User: How can a small helical binder grip a surface where greasy side chains lie among many acidic ones? The target is a UPF0302 domain-containing protein from Enterococcaceae.

Target sequence: MANLEDKRAFVTWLIETITLKEKEAYWILNYLLNHDAILNRVHIVEKADKTPRGLIVSDNSETEEGLVLYKENHPFGDAQQIFHDIRMKYKEPLFLEVRFSGRDFNQQYQLVLEENPFLSSFDTISDEMFEKVLRDFEEKQYQEKLNCILDKLNHAIDSGNEEEFVYWSIEYQKEKNKSDD

Starting minibinder: SDEDEDEDEDEGGGEGAKRRRVRRKMNRAYRRTLERALPEMLQMSPDEVREKLRQIQAKFAELEAQLLAQ

Folding the sequences together gives this model.
Amino acid sequence: MANLEDKRAFVTWLIETITLKEKEAYWILNYLLNHDAILNRVHIVEKADKTPRGLIVSDNSETEEGLVLYKENHPFGDAQQIFHDIRMKYKEPLFLEVRFSGRDFNQQYQLVLEENPFLSSFDTISDEMFEKVLRDFEEKQYQEKLNCILDKLNHAIDSGNEEEFVYWSIEYQKEKNKSDD
Amino acid sequence: SDEDEDEDEDEGGGEGAKRRRVRRKMNRAYRRTLERALPEMLQMSPDEVREKLRQIQAKFAELEAQLLAQ
């Protein structure tokens, strides 16, 4: 679990630096900063809509709502209702997701980000699918290299350059043989 | 971090445990970044994809170094 001081620093930075889509999100985040007992029970995660009680706050670049609370999979967008829930359920865990441009490379965010324990296998891309995407990219690169060599061969033919033709014919065969592995 | 608190702190290997914890965080962040980039990368040429991946990997290496320096 991320420590309280790191969470306080991150939320302070967020309020000061990022333009949030909903102004009421600033009220809620400031409330957390002023109530250590609540902030200490806040878990910063991704996909907070998959938690029993998830609050999502977004910057102004998002097309979706900028402030929403999910409770038992039911979304609540009314800031007063959200604020009331946070105040009244101060002893319960709150899962907070902040969506802002550049979060993947932000040091303070990565320091406080926790794994979401409520994710199923359907909520993430599988290792198998990821490896397939990489294999597809490598296959495209292989075909592009072959096409480049064929272009060189055609140029050698058009220019009558026997030396280049032999060279690129050998390169073509070398590249074709790599795929026989 | 709930179940992972013990992952990083071992009496005999405090610096080693920190390095492993930071590595795991970076690997997970890298995977999330790739998942978000997939739609864009599917519209790129192979050379563009390779360069994008190189840039992402370089950024995570830098971030890892920053976290270990703390």
């Amino acid at each position: 679990m991320a420590n309280l001081e790191d969470k306080r620093a991150f939320v302070t930075w967020l309020i000061e630096t990022i333009t949030l889509k909903e102004k009421e999100a600033y009220w809620i985040l400031n409330y957390l900063l002023n109530h250590d007992a609540i902030l200490n029970r806040v878990h910063i995660v991704e996909k907070a809509d998959k938690t029993p009680r998830g609050l999502i706050v977004s910057d102004n670049s998002e097309t979706e709502e900028g402030l929403v609370l999910y409770k038992e999979n039911h979304p609540f967008g009314d800031a007063q209702q959200i604020f009331h829930d946070i105040r009244m359920k101060y002893k319960e865990p709150l899962f907070l997701e902040v969506r802002f441009s550049g979060r993947d490379f932000n040091q303070q965010y990565q320091l406080v980000l926790e794994e979401n324990p409520f994710l199923s296998s359907f909520d993430t891309i599988s290792d198998e699918m990821f490896e397939k995407v990489l294999r597809d990219f490598e296959e495209k690169q292989y075909q592009e290299k072959l096409n480049c060599i064929l272009d060189k061969l055609n140029h050698a033919i058009d220019s009558g350059n026997e030396e280049e033709f032999v060279y690129w014919s050998i390169e073509y065969q070398k590249e074709k043989n790599k795929s026989d592995d | 971090s709930d179940e992972d608190e013990d992952e990083d702190e071992d009496e005999g290997g405090g610096e080693g445990a920190k390095r492993r914890r930071v590595r795991r965080k970076m690997n997970r962040a890298y995977r999330r970044t790739l998942e978000r980039a997939l739609p864009e990368m599917l519209q790129m040429s192979p050379d563009e994809v390779r360069e994008k991946l190189r840039q992402i990997q370089a950024k995570f290496a830098e971030l890892e170094a920053q976290l270990l320096a703390q």

Advisor: It must bury nonpolar surface without stranding charges away from water. All structures and outcomes here come from computational prediction, not measurement. The starting design, our first incumbent, has no reliable placement on the target.

User: Is the binder edit R36->K predicted to strengthen binding?

Advisor: No, predicted binding stays about the same. This first-helix edit keeps the positive charge, and neither version docks convincingly.

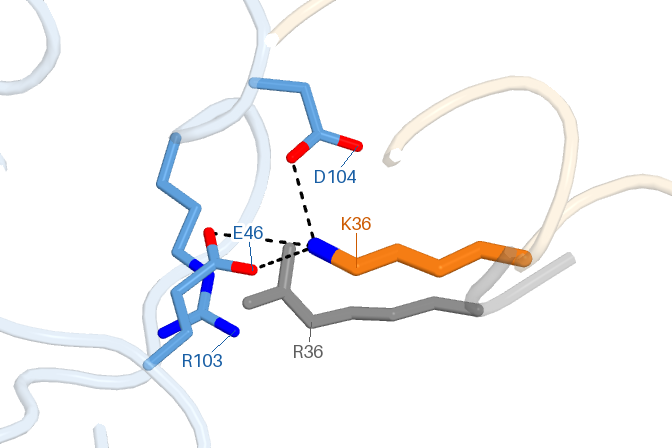
R36->K near target E46, R103 and D104, with the old side chain gray, the new orange and target residues blue. Only one of the repeated predictions is pictured each time, with dashes for its possible hydrogen bonds; the text goes by what most predictions agree on, which may be fewer bonds.

User: Is R31->K likely to strengthen binding?

Advisor: No, it is probably neutral in the model. Exchanging another first-helix cation leaves the placement unresolved.

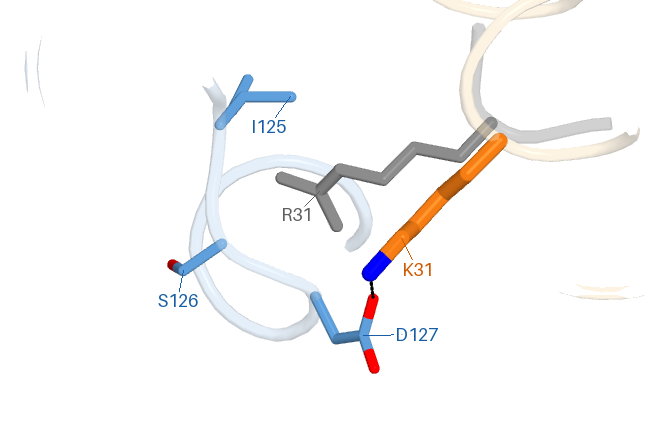
R31->K with target I125, S126 and D127.

User: Does E5->L sacrifice predicted binding strength?

Advisor: No, computed strength is about unchanged. A loop acid becomes hydrophobic without settling the pose, so the start remains the incumbent.

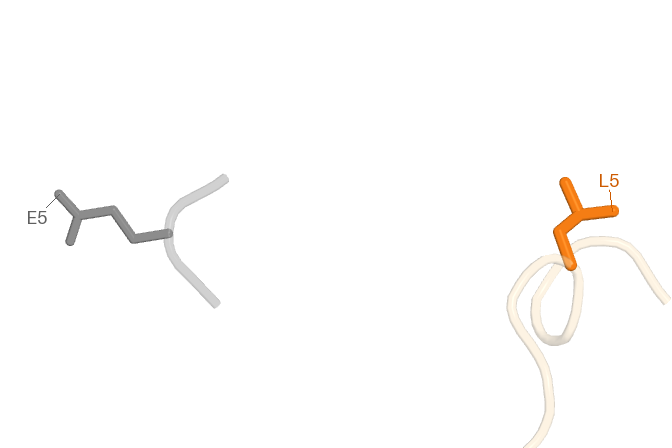
E5->L, with the old binder laid onto the new pose.

User: Does R54->D strengthen modelled binding?

Advisor: Yes, predicted binding strengthens, and this variant becomes the incumbent. A credible pose emerges, yet D54, on the second helix, makes no consistent target contact. Its contacts do not explain why reversing the charge helps.

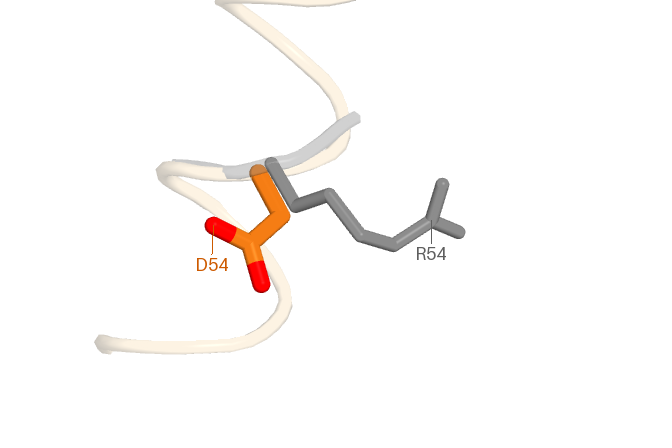
R54->D, with no target residue close enough to draw.

User: Are R36->K, P46->Q, F60->Y and L63->H together likely to strengthen binding?

Advisor: No, they are predicted to weaken it greatly. In the incumbent, R36 forms salt bridges with target E46 and D104, and P46 rests against target K140 and E144. Binder F60 and L63 both cover target F105. The variant loses its defined pose, perhaps because these packing groups become more polar, though no edit can be singled out.

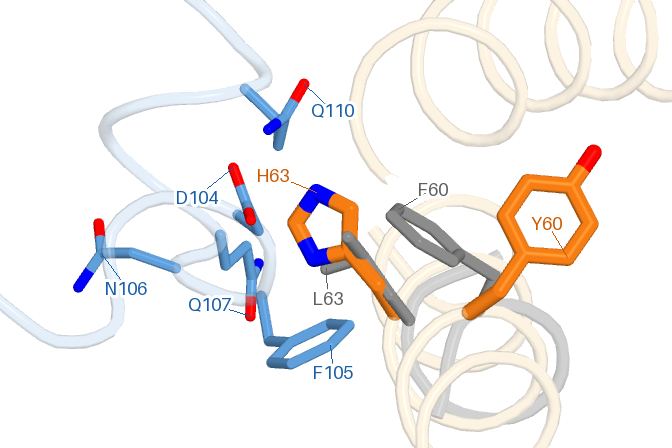
L63->H and F60->Y laid onto the earlier pose, with target D104, F105, Q107 and Q110.

User: Does Q57->I sacrifice predicted strength?

Advisor: Yes, much of the computed strength is lost. Binder Q57, on the second helix, has no regular partner here, so its contacts cannot explain why isoleucine leaves the docking uncertain.

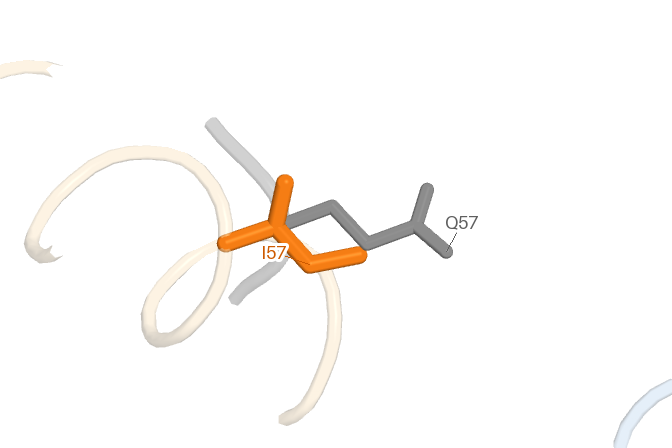
Q57->I, with no target residue within drawing range.

User: Do K25->Y, E35->Y, L42->Q and D47->N strengthen modelled binding?

Advisor: No, predicted binding gets far weaker. Binder K25 hydrogen-bonds to the backbone of target Q110 and L113, E35 lies against target I125, and L42 meets target F137, while binder D47 has no steady partner. The variant has no dependable placement, and any of the edits could be responsible.

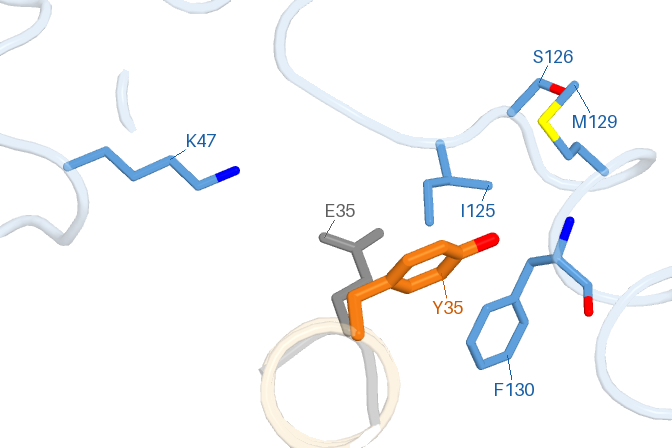
E35->Y laid onto the earlier pose, with target K47, I125, M129 and F130.

User: Is E35->Q alone likely to strengthen binding?

Advisor: No, it is expected to weaken it. Binder E35 touches target I125, and with the similarly sized amide the pose becomes unreliable. Charge may matter in this arrangement, although that contact does not show why.

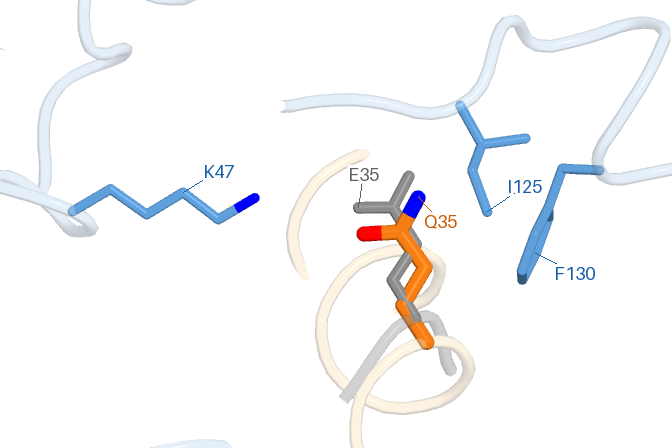
E35->Q with target K47, I125 and F130.

User: Do Y30->L, E35->N, E51->A and A61->I sacrifice predicted strength?

Advisor: No, computed strength improves, and all four edits carry forward in a shifted pose. Binder Y30 and A61 lack steady contacts, whereas L30 packs against target F130 and F137, and I61 reaches target Q141. Where E35 simply leans on target I125, N35 hydrogen-bonds to that residue's backbone and to target D123 and T124, so position 35 need not always be charged. Position 51 stays unengaged.

Binder L34 also trades target L134 for I125 and V133. Leucine's fit against aromatic rings and the short amide's hydrogen bonds plausibly help, but neither is isolated.

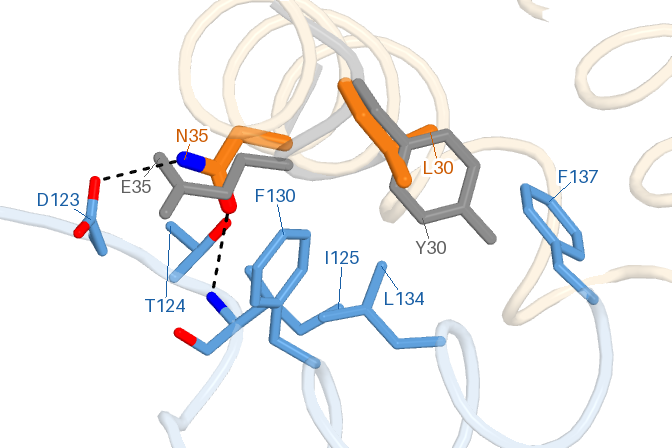
E35->N and Y30->L with target D123, T124, I125, F130 and F137, the old binder laid onto the new pose.

User: Does N27->K strengthen modelled binding?

Advisor: No, predicted binding stays about the same. Binder N27 grazes target F130 and L134, and the longer lysine rests on L134 to no evident benefit. The incumbent keeps asparagine.

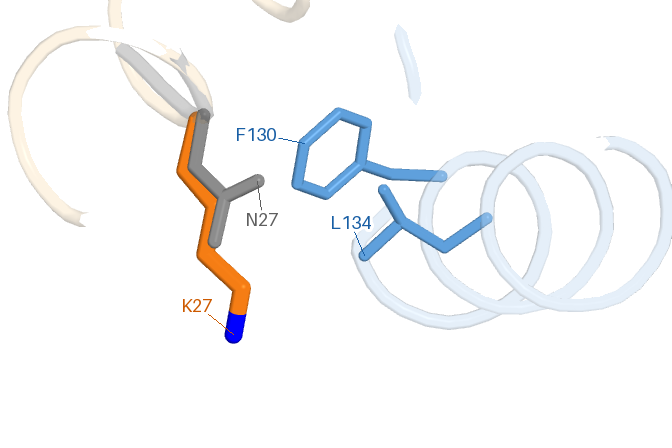
N27->K with target F130 and L134.

User: Is F60->A likely to strengthen binding?

Advisor: No, it is predicted to weaken it sharply. Binder F60 packs against target F105, while alanine touches both target F105 and F137. Other contacts appear, but binder Q57 and K25 lose hydrogen bonds to the backbone of target F137 and L111, respectively. Those losses, with the missing ring, may outweigh the gains in this setting.

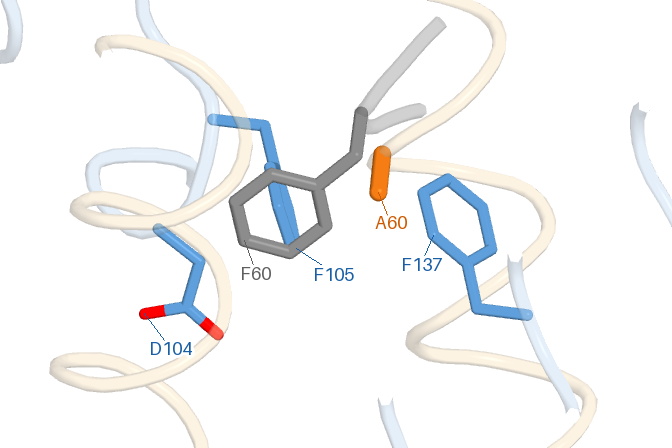
F60->A with target D104, F105 and F137.

User: Does L38->F sacrifice predicted strength?

Advisor: No, computed strength is preserved. Either side chain lies against target T124, a small polar residue that seems to offer a ring little extra. Leucine stays.

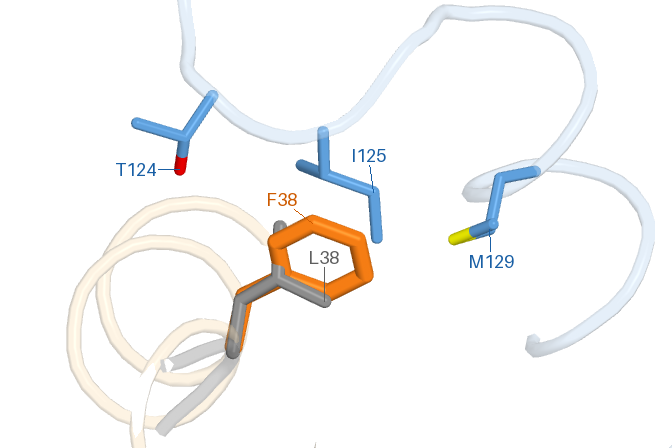
L38->F with target T124, I125 and M129.

User: Does R36->K strengthen modelled binding in the present incumbent?

Advisor: Yes, predicted binding strengthens, and the edit is kept. Lysine, like arginine, pairs with target E46 and D104 near the positive target R103. Its compact charged tip may fit better, but binder K25 and T33 lose hydrogen bonds, so the contacts give no clear explanation. The same edit is neutral in the starting design, perhaps because that has no settled interface to refine.

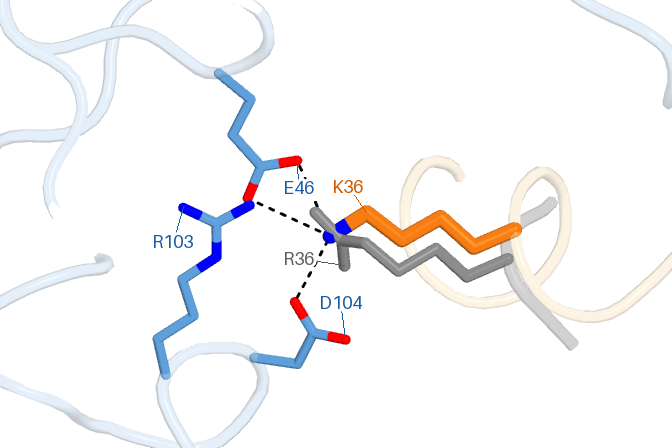
R36->K with target E46, R103 and D104.

User: Are R50->L, K59->I, I61->F and L67->P likely to strengthen binding?

Advisor: No, a large weakening is predicted, and the pose shifts. Binder L50 cannot keep R50's salt bridge to target D136, and P67 gives up L67's packing against target Q107 and L111. Proline may also disrupt the helix. Position 59 still meets target F105, and F61 touches target F137 as well as Q141. The losses are plausible causes, but remain unseparated.

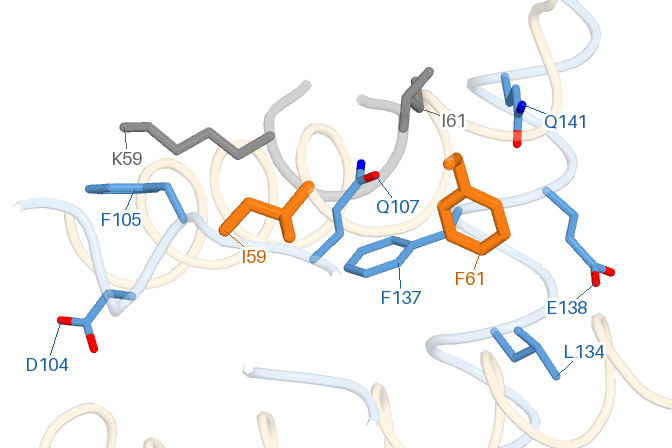
I61->F and K59->I with target F105, F137 and Q141.

User: Does D4->F sacrifice predicted strength?

Advisor: No, computed strength is preserved. Neither residue in this binder loop engages the target consistently, and the incumbent stands.

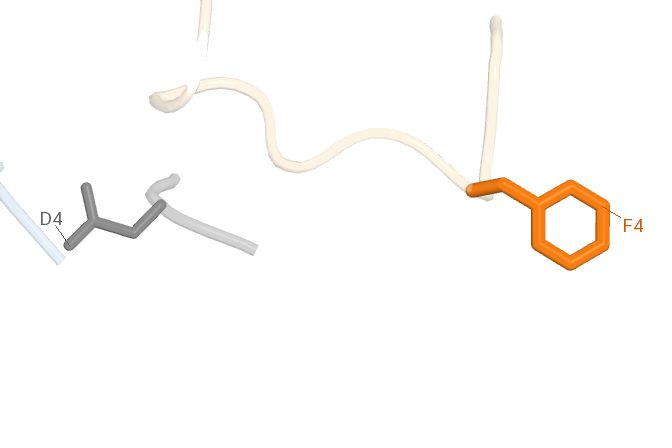
D4->F, with the old binder laid onto the new pose.

User: Do F60->L and Q70->N strengthen modelled binding?

Advisor: No, predicted binding stays about the same, and neither is kept. Leucine still covers target F105, suggesting that a ring is dispensable. The shorter N70 loses Q70's hydrogen bond to target Q107. Elsewhere, binder N35 gains bonding to target T124, while binder R31 lets go of target I125.

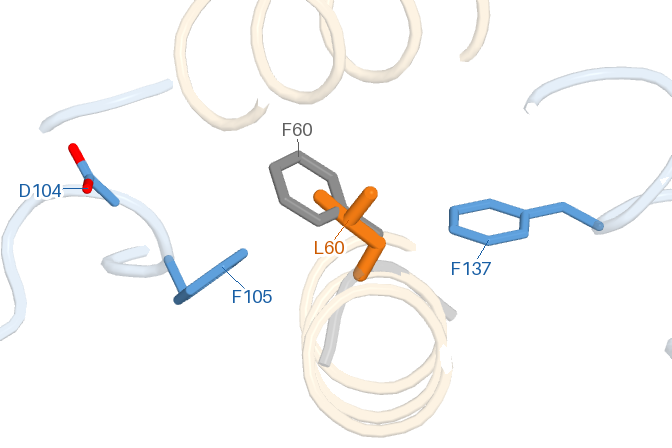
F60->L with target D104, F105 and F137.

User: Are Q57->I and F60->A together likely to strengthen binding?

Advisor: Yes, stronger binding is predicted, and both are kept. Binder Q57 touches target F137 and K140 and hydrogen-bonds to the F137 backbone. Isoleucine gives up that bond but extends the packing to target V133 and D136. Binder A60 meets target F137 as well as F105. Binder M26 and A29 also gain contact with those respective rings, although L30 leaves target F137.

Each edit alone is strongly unfavorable in an earlier incumbent. Alanine may permit a closer approach that suits isoleucine better than glutamine, but the backgrounds differ, so this cooperation is an inference.

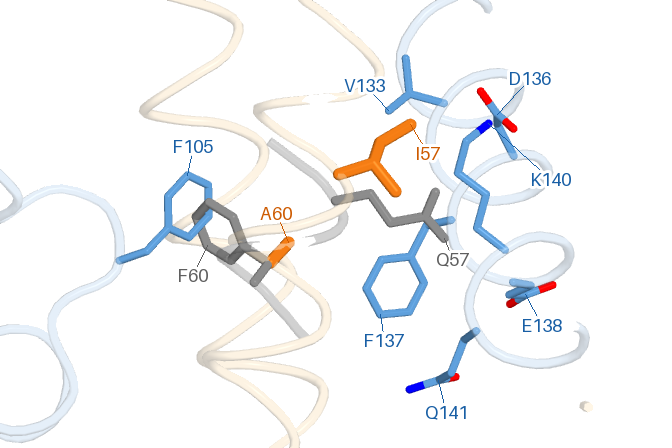
Q57->I and F60->A with target F105, V133, D136, F137 and K140.

User: Which design is best overall?

Advisor: This latest variant, predicted to bind far better than the start, with a confidently modelled interface. It carries Y30->L, E35->N, R36->K, E51->A, R54->D, Q57->I, F60->A and A61->I.

Final sequence: SDEDEDEDEDEGGGEGAKRRRVRRKMNRALRRTLNKALPEMLQMSPDEVRAKLDQIIAKAIELEAQLLAQ

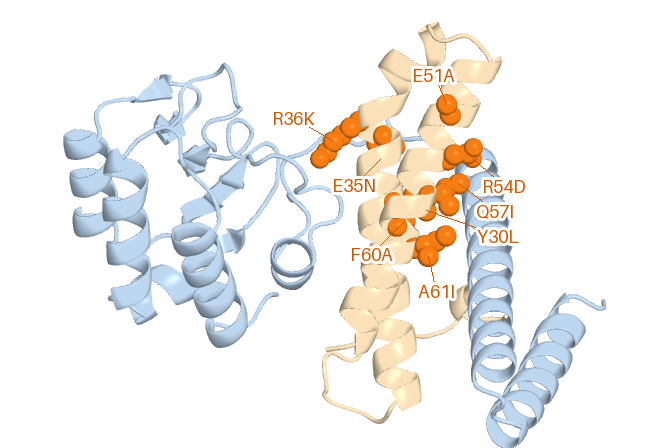
The final complex, with the target pale blue, the binder pale orange and side chains that differ from the start as orange spheres.

User: What does this target want from a binder?

Advisor: The predictions favor a nonpolar center built from both helices. Binder L30 and L34 cover target F130 and V133, while binder M26, I57 and I61 gather around target F137. Small A60 sits against target F105 and F137, and binder L63 and L67 extend the packing to target Q107 and L111.

Around that center, they favor positive side chains facing acids: binder K36 with target E46 and D104, and binder R23, R31, R32 and R50 with target E138, D127, E115 and D136, respectively. The short amide of binder N35 suits the backbone of target I125, and binder D54 ends up paired with target K140, though close to the like-charged D136.

The predictions argue against introducing I57 or A60 alone. More tentatively, since these edits come in groups, they discourage making packing residues polar, removing the R50 salt bridge or placing proline in the second helix. Hydrophobic edits in the binder's acidic N-terminal loop bring no predicted gain.